# Replacements in a minibinder against a GYD domain-containing protein

The target is a GYD domain-containing protein from a Dehalococcoidia bacterium, or possibly one domain of it. Its site combines helical surface with neighbouring strands and a loop.

Target sequence: MATYVTLVKFTSEGLKSIGDFGKEWEEGAKRVAQMGIKTIGAYGLLGPYNMMFIYEAPDEKAAASVPLSFSSRKGGAQMEPWTAIPLEEFVKLTGRLKG

Starting minibinder, 94 residues: SAVDFNNLDSEEDVARAGNLLKEARRVAEQLARQRGRRLSLDDVVDLLDYVLEYQGADIVSFLESFIAKVKEDSEENKEVKRLAKELLRVARRQ

Predicted complex (target, then binder):
């Protein structure tokens, strides 16, 4: 299991139907849970992105499928999956780069 | 509420299928760039097949239905249809 972050930016069309977000989130969350995705946290954001969520997935393919599991009729959001590196592991990587 | 991706019956379902195809390519391309390599259609097929299996759908049936029903009334739809045809060729080889 590794940790991933998905950043979400609502489109203009998604904002017009933002009232449906809660139901769509619940349905998407059920779909990703069936794939072995464990949600660590989900947050609304006040910035250039509108949401983020942090999750664990069994492999990269499962993690990459998360954006596809939250589809809407008109593509109401654009989602960007990012692999997260735990800080301890990231520090090890930076040590190898500097030599 | 659930879309039958084996047989797309409405304009809304066709539009959702088109969005799924575009998202699959975009996500696969982003992952390829993160690894310093070019997009592979095999990766797009693998991602689509994975997601479709959890929704009870076969990737070949999905692509055939979309190709048969998508309207070529925009450049975007023409591009997505071309993508679907390329993915179908790859999927049949697997």
């Amino acid at each position: 299991m590794a940790t991933y972050v998905t950043l979400v930016k609502f489109t203009s069309e998604g904002l017009k139907s933002i009232g449906d977000f809660g139901k769509e989130w619940e349905e998407g969350a059920k779909r990703v849970a069936q794939m072995g995705i464990k949600t660590i946290g989900a947050y609304g954001l006040l910035g250039p992105y509108n949401m983020m969520f942090i999750y664990e997935a069994p492999d990269e393919k499962a993690a990459a499928s998360v954006p596809l599991s939250f589809s809407s009729r008109k593509g109401g959001a654009q989602m960007e999956p990012w692999t997260a590196i735990p800080l301890e592991e990231f520090v090890k990587l930076t040590g190898r780069l500097k030599g | 509420s659930a879309v039958d991706f084996n047989n797309l019956d409405s304009e809304e379902d066709v539009a959702r299928a088109g969005n799924l195809l575009k998202e699959a390519r975009r996500v696969a391309e982003q992952l390829a760039r993160q690894r310093g390599r070019r997009l592979s259609l095999d990766d797009v097929v693998d991602l689509l097949d994975y997601v479709l299996e959890y929704q009870g759908a076969d990737i070949v049936s999905f692509l055939e239905s979309f190709i048969a029903k998508v309207k070529e009334d925009s450049e975007e739809n023409k591009e997505v249809k071309r993508l679907a045809k390329e993915l179908l060729r790859v999927a049949r080889r697997q």

All structures and changes in binding here are computed predictions, not laboratory measurements.

At the start, binder helix 1 sets L20 and V27 against a target patch formed by A64, P67 and L68, and its R35 forms a salt bridge with target E60. Binder helix 2 lays L47, Y50, V51 and Y54 across a surface running from target L68 to M35. Each mutant is made from the working design, the best so far, and compared with it.

## E23M

Problem: What happens when methionine replaces E23 in binder helix 1?

Solution: E23M is predicted to be tolerated, with no real gain, and is not kept. The glutamate only grazes target P67, L68 and A77, whereas methionine rests against P67, L68, S71 and M79. Binder R26 loses its hydrogen bond to the target M79 backbone, which may offset the added packing.

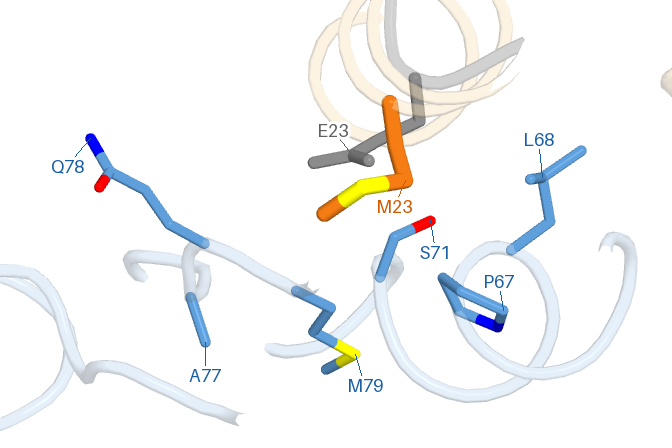
E23M near target P67, L68, S71 and M79, with the old side chain gray, the new one orange and target residues blue. Each close-up shows one of several predicted models, with close polar atoms joined by dashes; the text follows the consensus of the predictions, so the two can differ.

## V27L

Problem: How does leucine compare with valine at position 27 of binder helix 1?

Solution: V27L is predicted to be damaging, so valine stays. V27 sits against target A64, P67 and L68, but the mutant cannot be placed reliably on the target. The longer leucine may crowd a closely fitted spot.

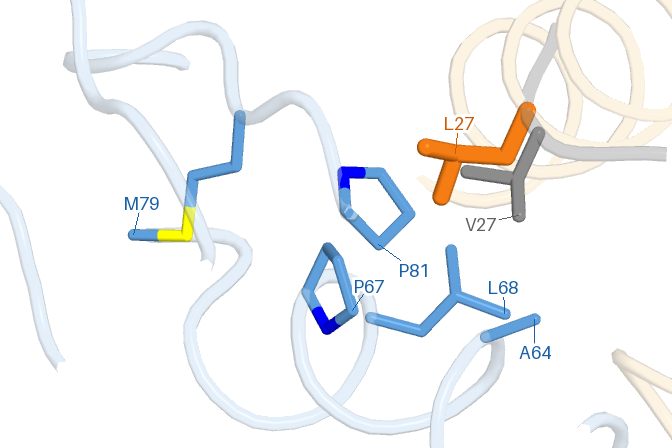
V27L beside target A64, P67 and L68.

## A24W/R35E

Problem: What do a tryptophan at 24 and a charge reversal at 35 do in binder helix 1?

Solution: The prediction for A24W/R35E is damaging, and both replacements are dropped. Beforehand, A24 just brushes target L68 and R35 pairs with target E60; afterwards, no dependable bound arrangement emerges. Tryptophan may be too bulky, and glutamate may repel E60, but their effects cannot be separated.

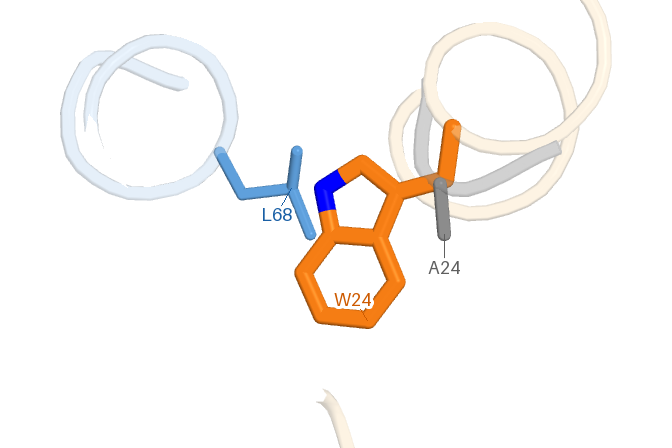
A24W beside target L68, with the mutant overlaid on the earlier design's pose.

## L31F

Problem: What follows when L31 in binder helix 1 becomes aromatic?

Solution: L31F is predicted to be advantageous and enters the working design. Leucine scarcely reaches target E60 and A64, while phenylalanine lies against both and extends to Y4 and P81. Nearby, binder Q30 gains contact with target P81, and binder Q34 hydrogen-bonds to target T83. The broad ring probably fills space between the target's helix and strands.

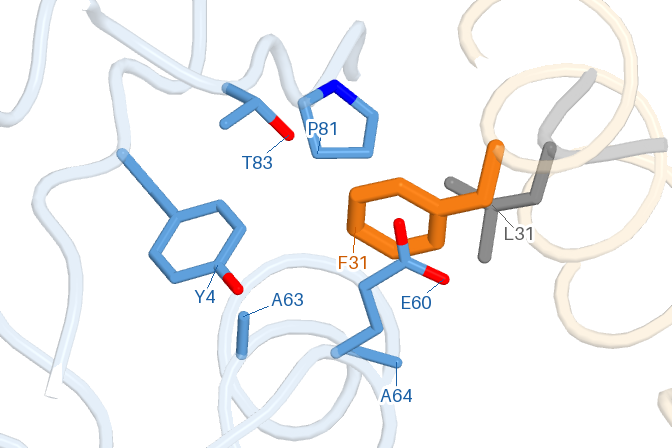
L31F among target Y4, E60, A64 and P81.

## Q30A

Problem: What is the effect of trimming Q30 in binder helix 1 to alanine?

Solution: Q30A comes out as tolerated in the prediction, about level with the working design, which keeps glutamine. Q30 touches target E80 and P81 and hydrogen-bonds to the P81 backbone; alanine retains only the packing against P81. New contacts, from binder A24 to target L68 and binder R35 to target T83, may compensate.

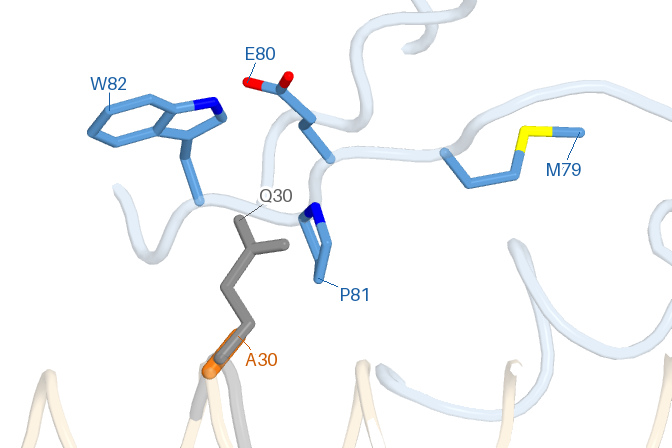
Q30A beside target E80, P81 and W82.

## F31V/Y54S

Problem: How does the binder fare with valine at 31 in helix 1 and serine at 54 in helix 2?

Solution: F31V/Y54S is predicted to be damaging and is discarded. In the working design, F31 meets target Y4, E60, A64 and P81, and Y54 covers target M35. The mutant's placement is too uncertain to describe. Both replacements shed a ring and probably lose packing, though either could be responsible.

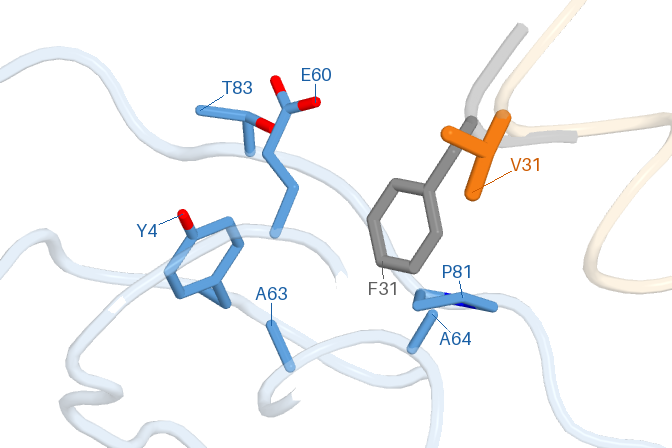
F31V among target Y4, E60, A64 and P81.

## E23M/L47Q

Problem: What if methionine at 23 in binder helix 1 comes with glutamine at 47 in helix 2?

Solution: E23M/L47Q is predicted to be strongly advantageous, and both replacements are carried forward. Where E23 meets only target L68, M23 also reaches P67, S71 and M79. Q47 keeps leucine's contact with target A64 and adds K61, a charged neighbour that may suit a polar side chain. Binder R26 again loses its bond to the target M79 backbone.

E23M alone makes little difference in the starting design, but that design lacks F31, and L47Q is not tested alone. The gain therefore cannot be assigned to either replacement.

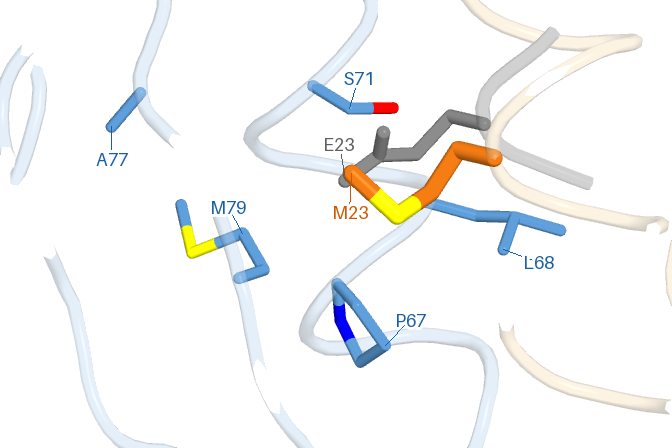
E23M near target P67, L68, S71 and M79.

## M23Q/Y50E

Problem: What comes of glutamine at 23 in binder helix 1 together with glutamate at 50 in helix 2?

Solution: Predicted to be damaging, M23Q/Y50E is set aside. Q23 gives up target P67 but keeps L68, S71 and M79, and adds a hydrogen bond to the M79 backbone. Y50 lies against target M35, K61 and A62 and bonds to the M35 backbone, whereas E50 hardly reaches M35 and K61. Losing the tyrosine looks the likelier cause, although the pair cannot establish that.

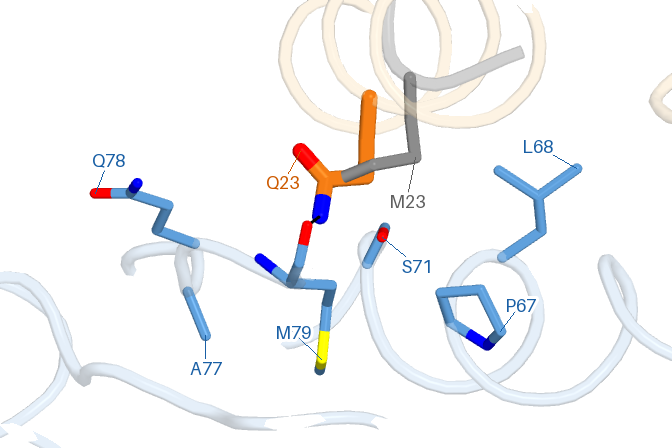
M23Q near target P67, L68, S71 and M79.

## E12A

Problem: Does exchanging E12 in binder helix 1 for alanine change anything?

Solution: E12A is predicted to be tolerated, an essentially neutral change, and the working design stays as it is. Neither side chain holds a steady contact with the target in this setting, which probably explains the indifference.

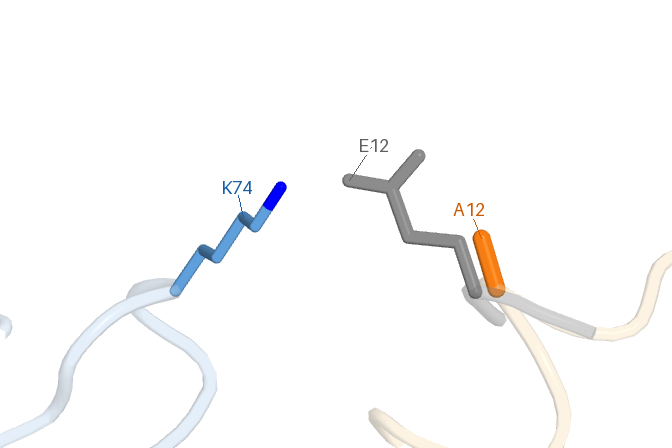
E12A with target K74.

## R35L/Y50D

Problem: How do leucine at 35 in binder helix 1 and aspartate at 50 in helix 2 perform?

Solution: R35L/Y50D is predicted to be severely damaging, and neither is retained. L35 still touches target E60 but cannot form arginine's salt bridge. The short, charged D50 only skims target M35, losing tyrosine's backbone bond and its contacts with K61 and A62. Binder R37 picks up a salt bridge to target E60, apparently too little to make up for these losses.

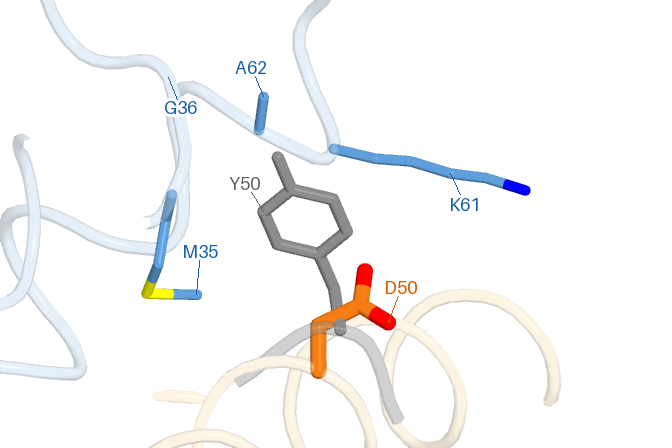
Y50D beside target M35, K61 and A62.

## R16L

Problem: What does leucine do in place of R16 in binder helix 1?

Solution: The predicted effect of R16L is damaging, so arginine remains. R16 makes only glancing contact with target S72, while leucine leans on R73, and binder D13 gains a salt bridge to that same target arginine. Further along, binder M23 loses target S71 and binder V27 loses target L68. Gains at the loop may come at the cost of the central fit.

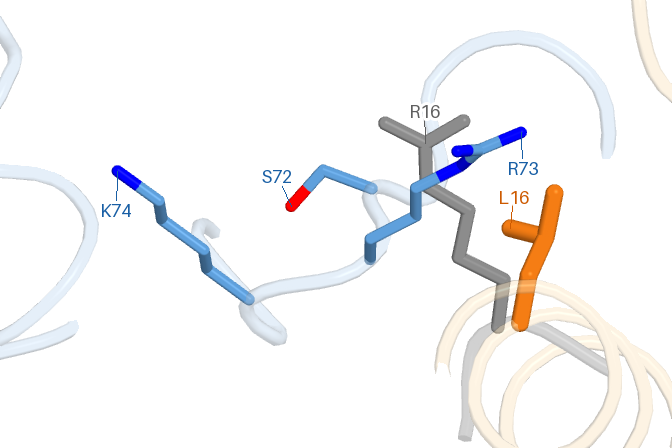
R16L beside target S72, R73 and K74.

## M23N

Problem: How does asparagine compare with methionine at position 23 of binder helix 1?

Solution: M23N is predicted to be advantageous and joins the working design. Asparagine gives up target P67 and L68 but stays against S71 and M79, and it hydrogen-bonds to S71 and the backbones of A77 and M79. Binder F5, E12 and R16 also gain contacts with the target loop. An amide can both donate and accept hydrogen bonds, so it plausibly satisfies polar groups that methionine merely covers.

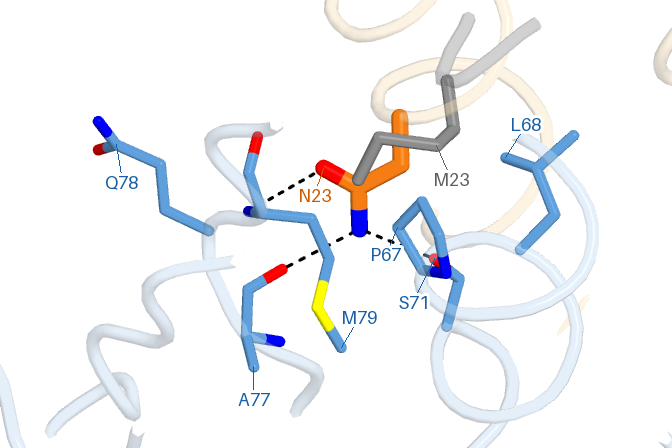
M23N near target S71, A77 and M79.

## D46Y/Y54T

Problem: What results when binder helix 2 takes tyrosine at 46 and threonine at 54?

Solution: D46Y/Y54T is predicted to be highly damaging and goes no further. Y46 contacts and hydrogen-bonds to target K61, which aspartate scarcely reaches. T54 keeps target M35 but loses target Q34. Binder Y50 also loses its bond to the target M35 backbone and its contact with A62, and binder V51 parts from M35. A looser fit around target M35 may outweigh the new bond, though neither replacement is tested alone.

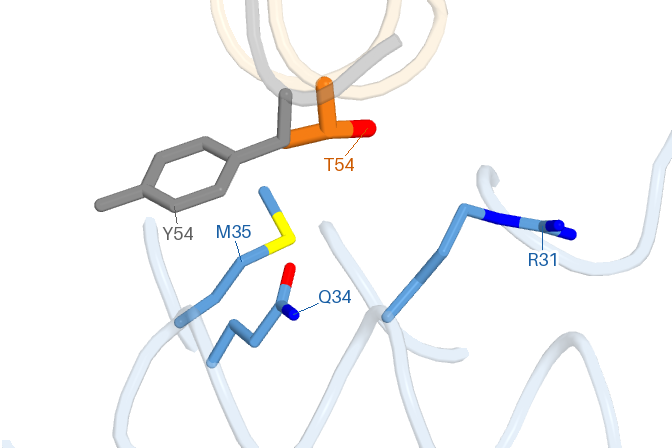
Y54T beside target R31, Q34 and M35.

## N19H/N23S

Problem: What if asparagines 19 and 23 of binder helix 1 become histidine and serine?

Solution: A strongly damaging effect is predicted for N19H/N23S, and both asparagines stay. N19 rests on target G76, whereas histidine only brushes S72 and K74. S23 keeps the hydrogen bond to target S71 but loses those to the A77 and M79 backbones, perhaps because it is too short. Loop contacts from binder F5, E12 and R16 also go. Either replacement may contribute.

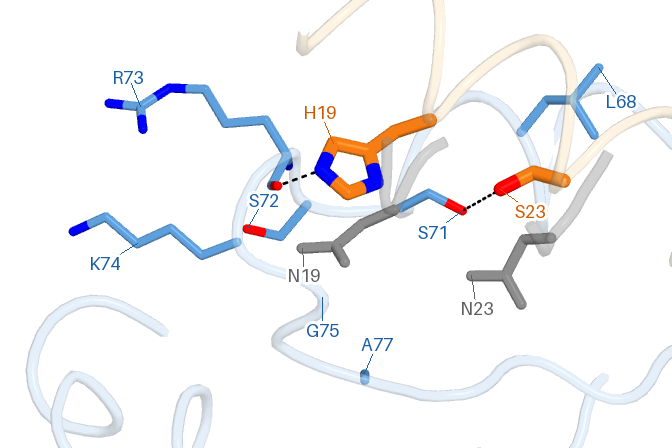
N19H/N23S near target S71, S72, K74 and A77.

## L48A

Problem: What happens when L48 in binder helix 2 is shortened to alanine?

Solution: L48A is predicted to be severely damaging, so leucine is kept. Its direct contacts do not explain this, since both residues merely graze target L68. Elsewhere, binder F5, N19 and L20 lose contact with target S72, G76 and S71, respectively. L48 may support the binder's own fold and so hold those residues in place.

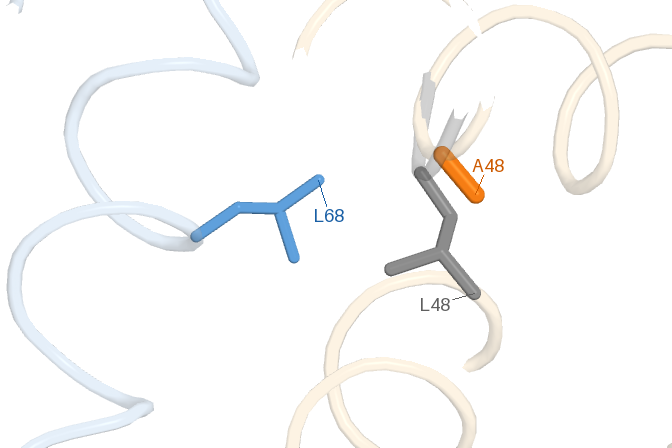
L48A with target L68.

## N23I/V27T

Problem: How does binder helix 1 respond to isoleucine at 23 and threonine at 27?

Solution: N23I/V27T is predicted to be very damaging and is not adopted. I23 lies against target P67, L68 and S71, but its side chain cannot make asparagine's hydrogen bonds. T27 keeps target A64 and P67, loses P81, and brings a hydroxyl to a nonpolar patch. Each may mismatch the polarity of its surroundings, and their shares of the loss are unknown.

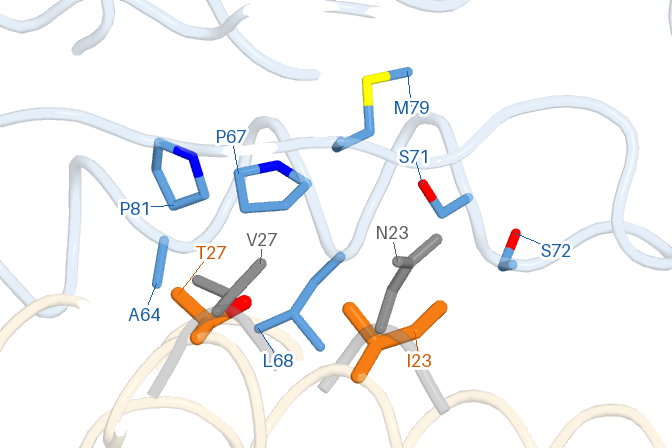
N23I/V27T near target A64, P67, L68, S71 and P81.

## V51I

Problem: What does isoleucine do in place of V51 in binder helix 2?

Solution: V51I is predicted to be damaging, and valine stays. Both side chains meet target M35, S65 and L68, so these contacts offer no explanation. Binder Q47 does lose target K61, suggesting that the extra bulk may nudge the helix.

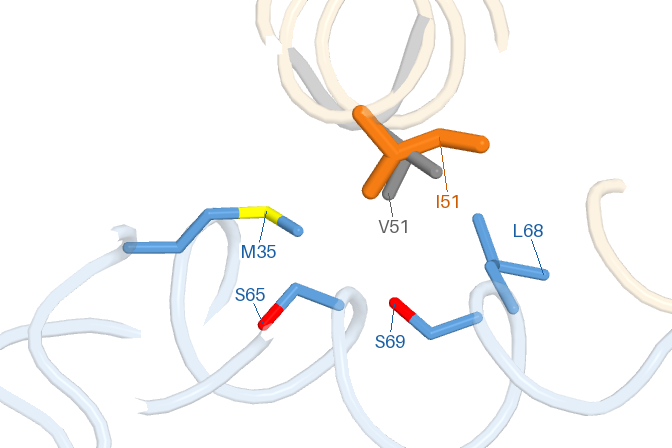
V51I among target M35, S65 and L68.

## The design carrying E23N/L31F/L47Q

The best design overall carries L31F, L47Q and, by way of methionine, E23N. Together they are predicted to be strongly advantageous over the start, and the interface is modelled with confidence.

Final sequence: SAVDFNNLDSEEDVARAGNLLKNARRVAEQFARQRGRRLSLDDVVDQLDYVLEYQGADIVSFLESFIAKVKEDSEENKEVKRLAKELLRVARRQ

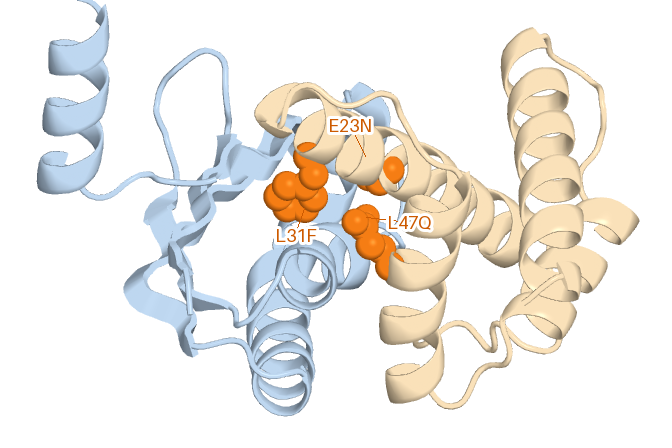
The whole final complex, with the target pale blue, the binder pale orange and the side chains of E23N/L31F/L47Q as orange spheres.

## What this target wants from a binder

On binder helix 1, the predictions favor asparagine at 23 to hydrogen-bond with target S71 and the A77 and M79 backbones. They favor a compact, nonpolar valine at 27 against target A64 and P67, and phenylalanine at 31 reaching target Y4 and P81. Binder R35 and R37 supply positive charge beside target E60.

On binder helix 2, the favored arrangement has tyrosines at 50 and 54 around target M35, valine at 51, and leucine at 48 as a likely internal support. Glutamine at 47 fits beside target K61 and A64. The evidence for binder positions 35, 47, 50 and 54 comes only from paired replacements, so it is less certain.

The predictions argue against enlarging binder V27 or V51, trimming L48 to alanine, or putting leucine at 16. Paired mutants also warn against giving up the backbone hydrogen bonds of binder N23, or exchanging the binder's interface rings for small or acidic side chains.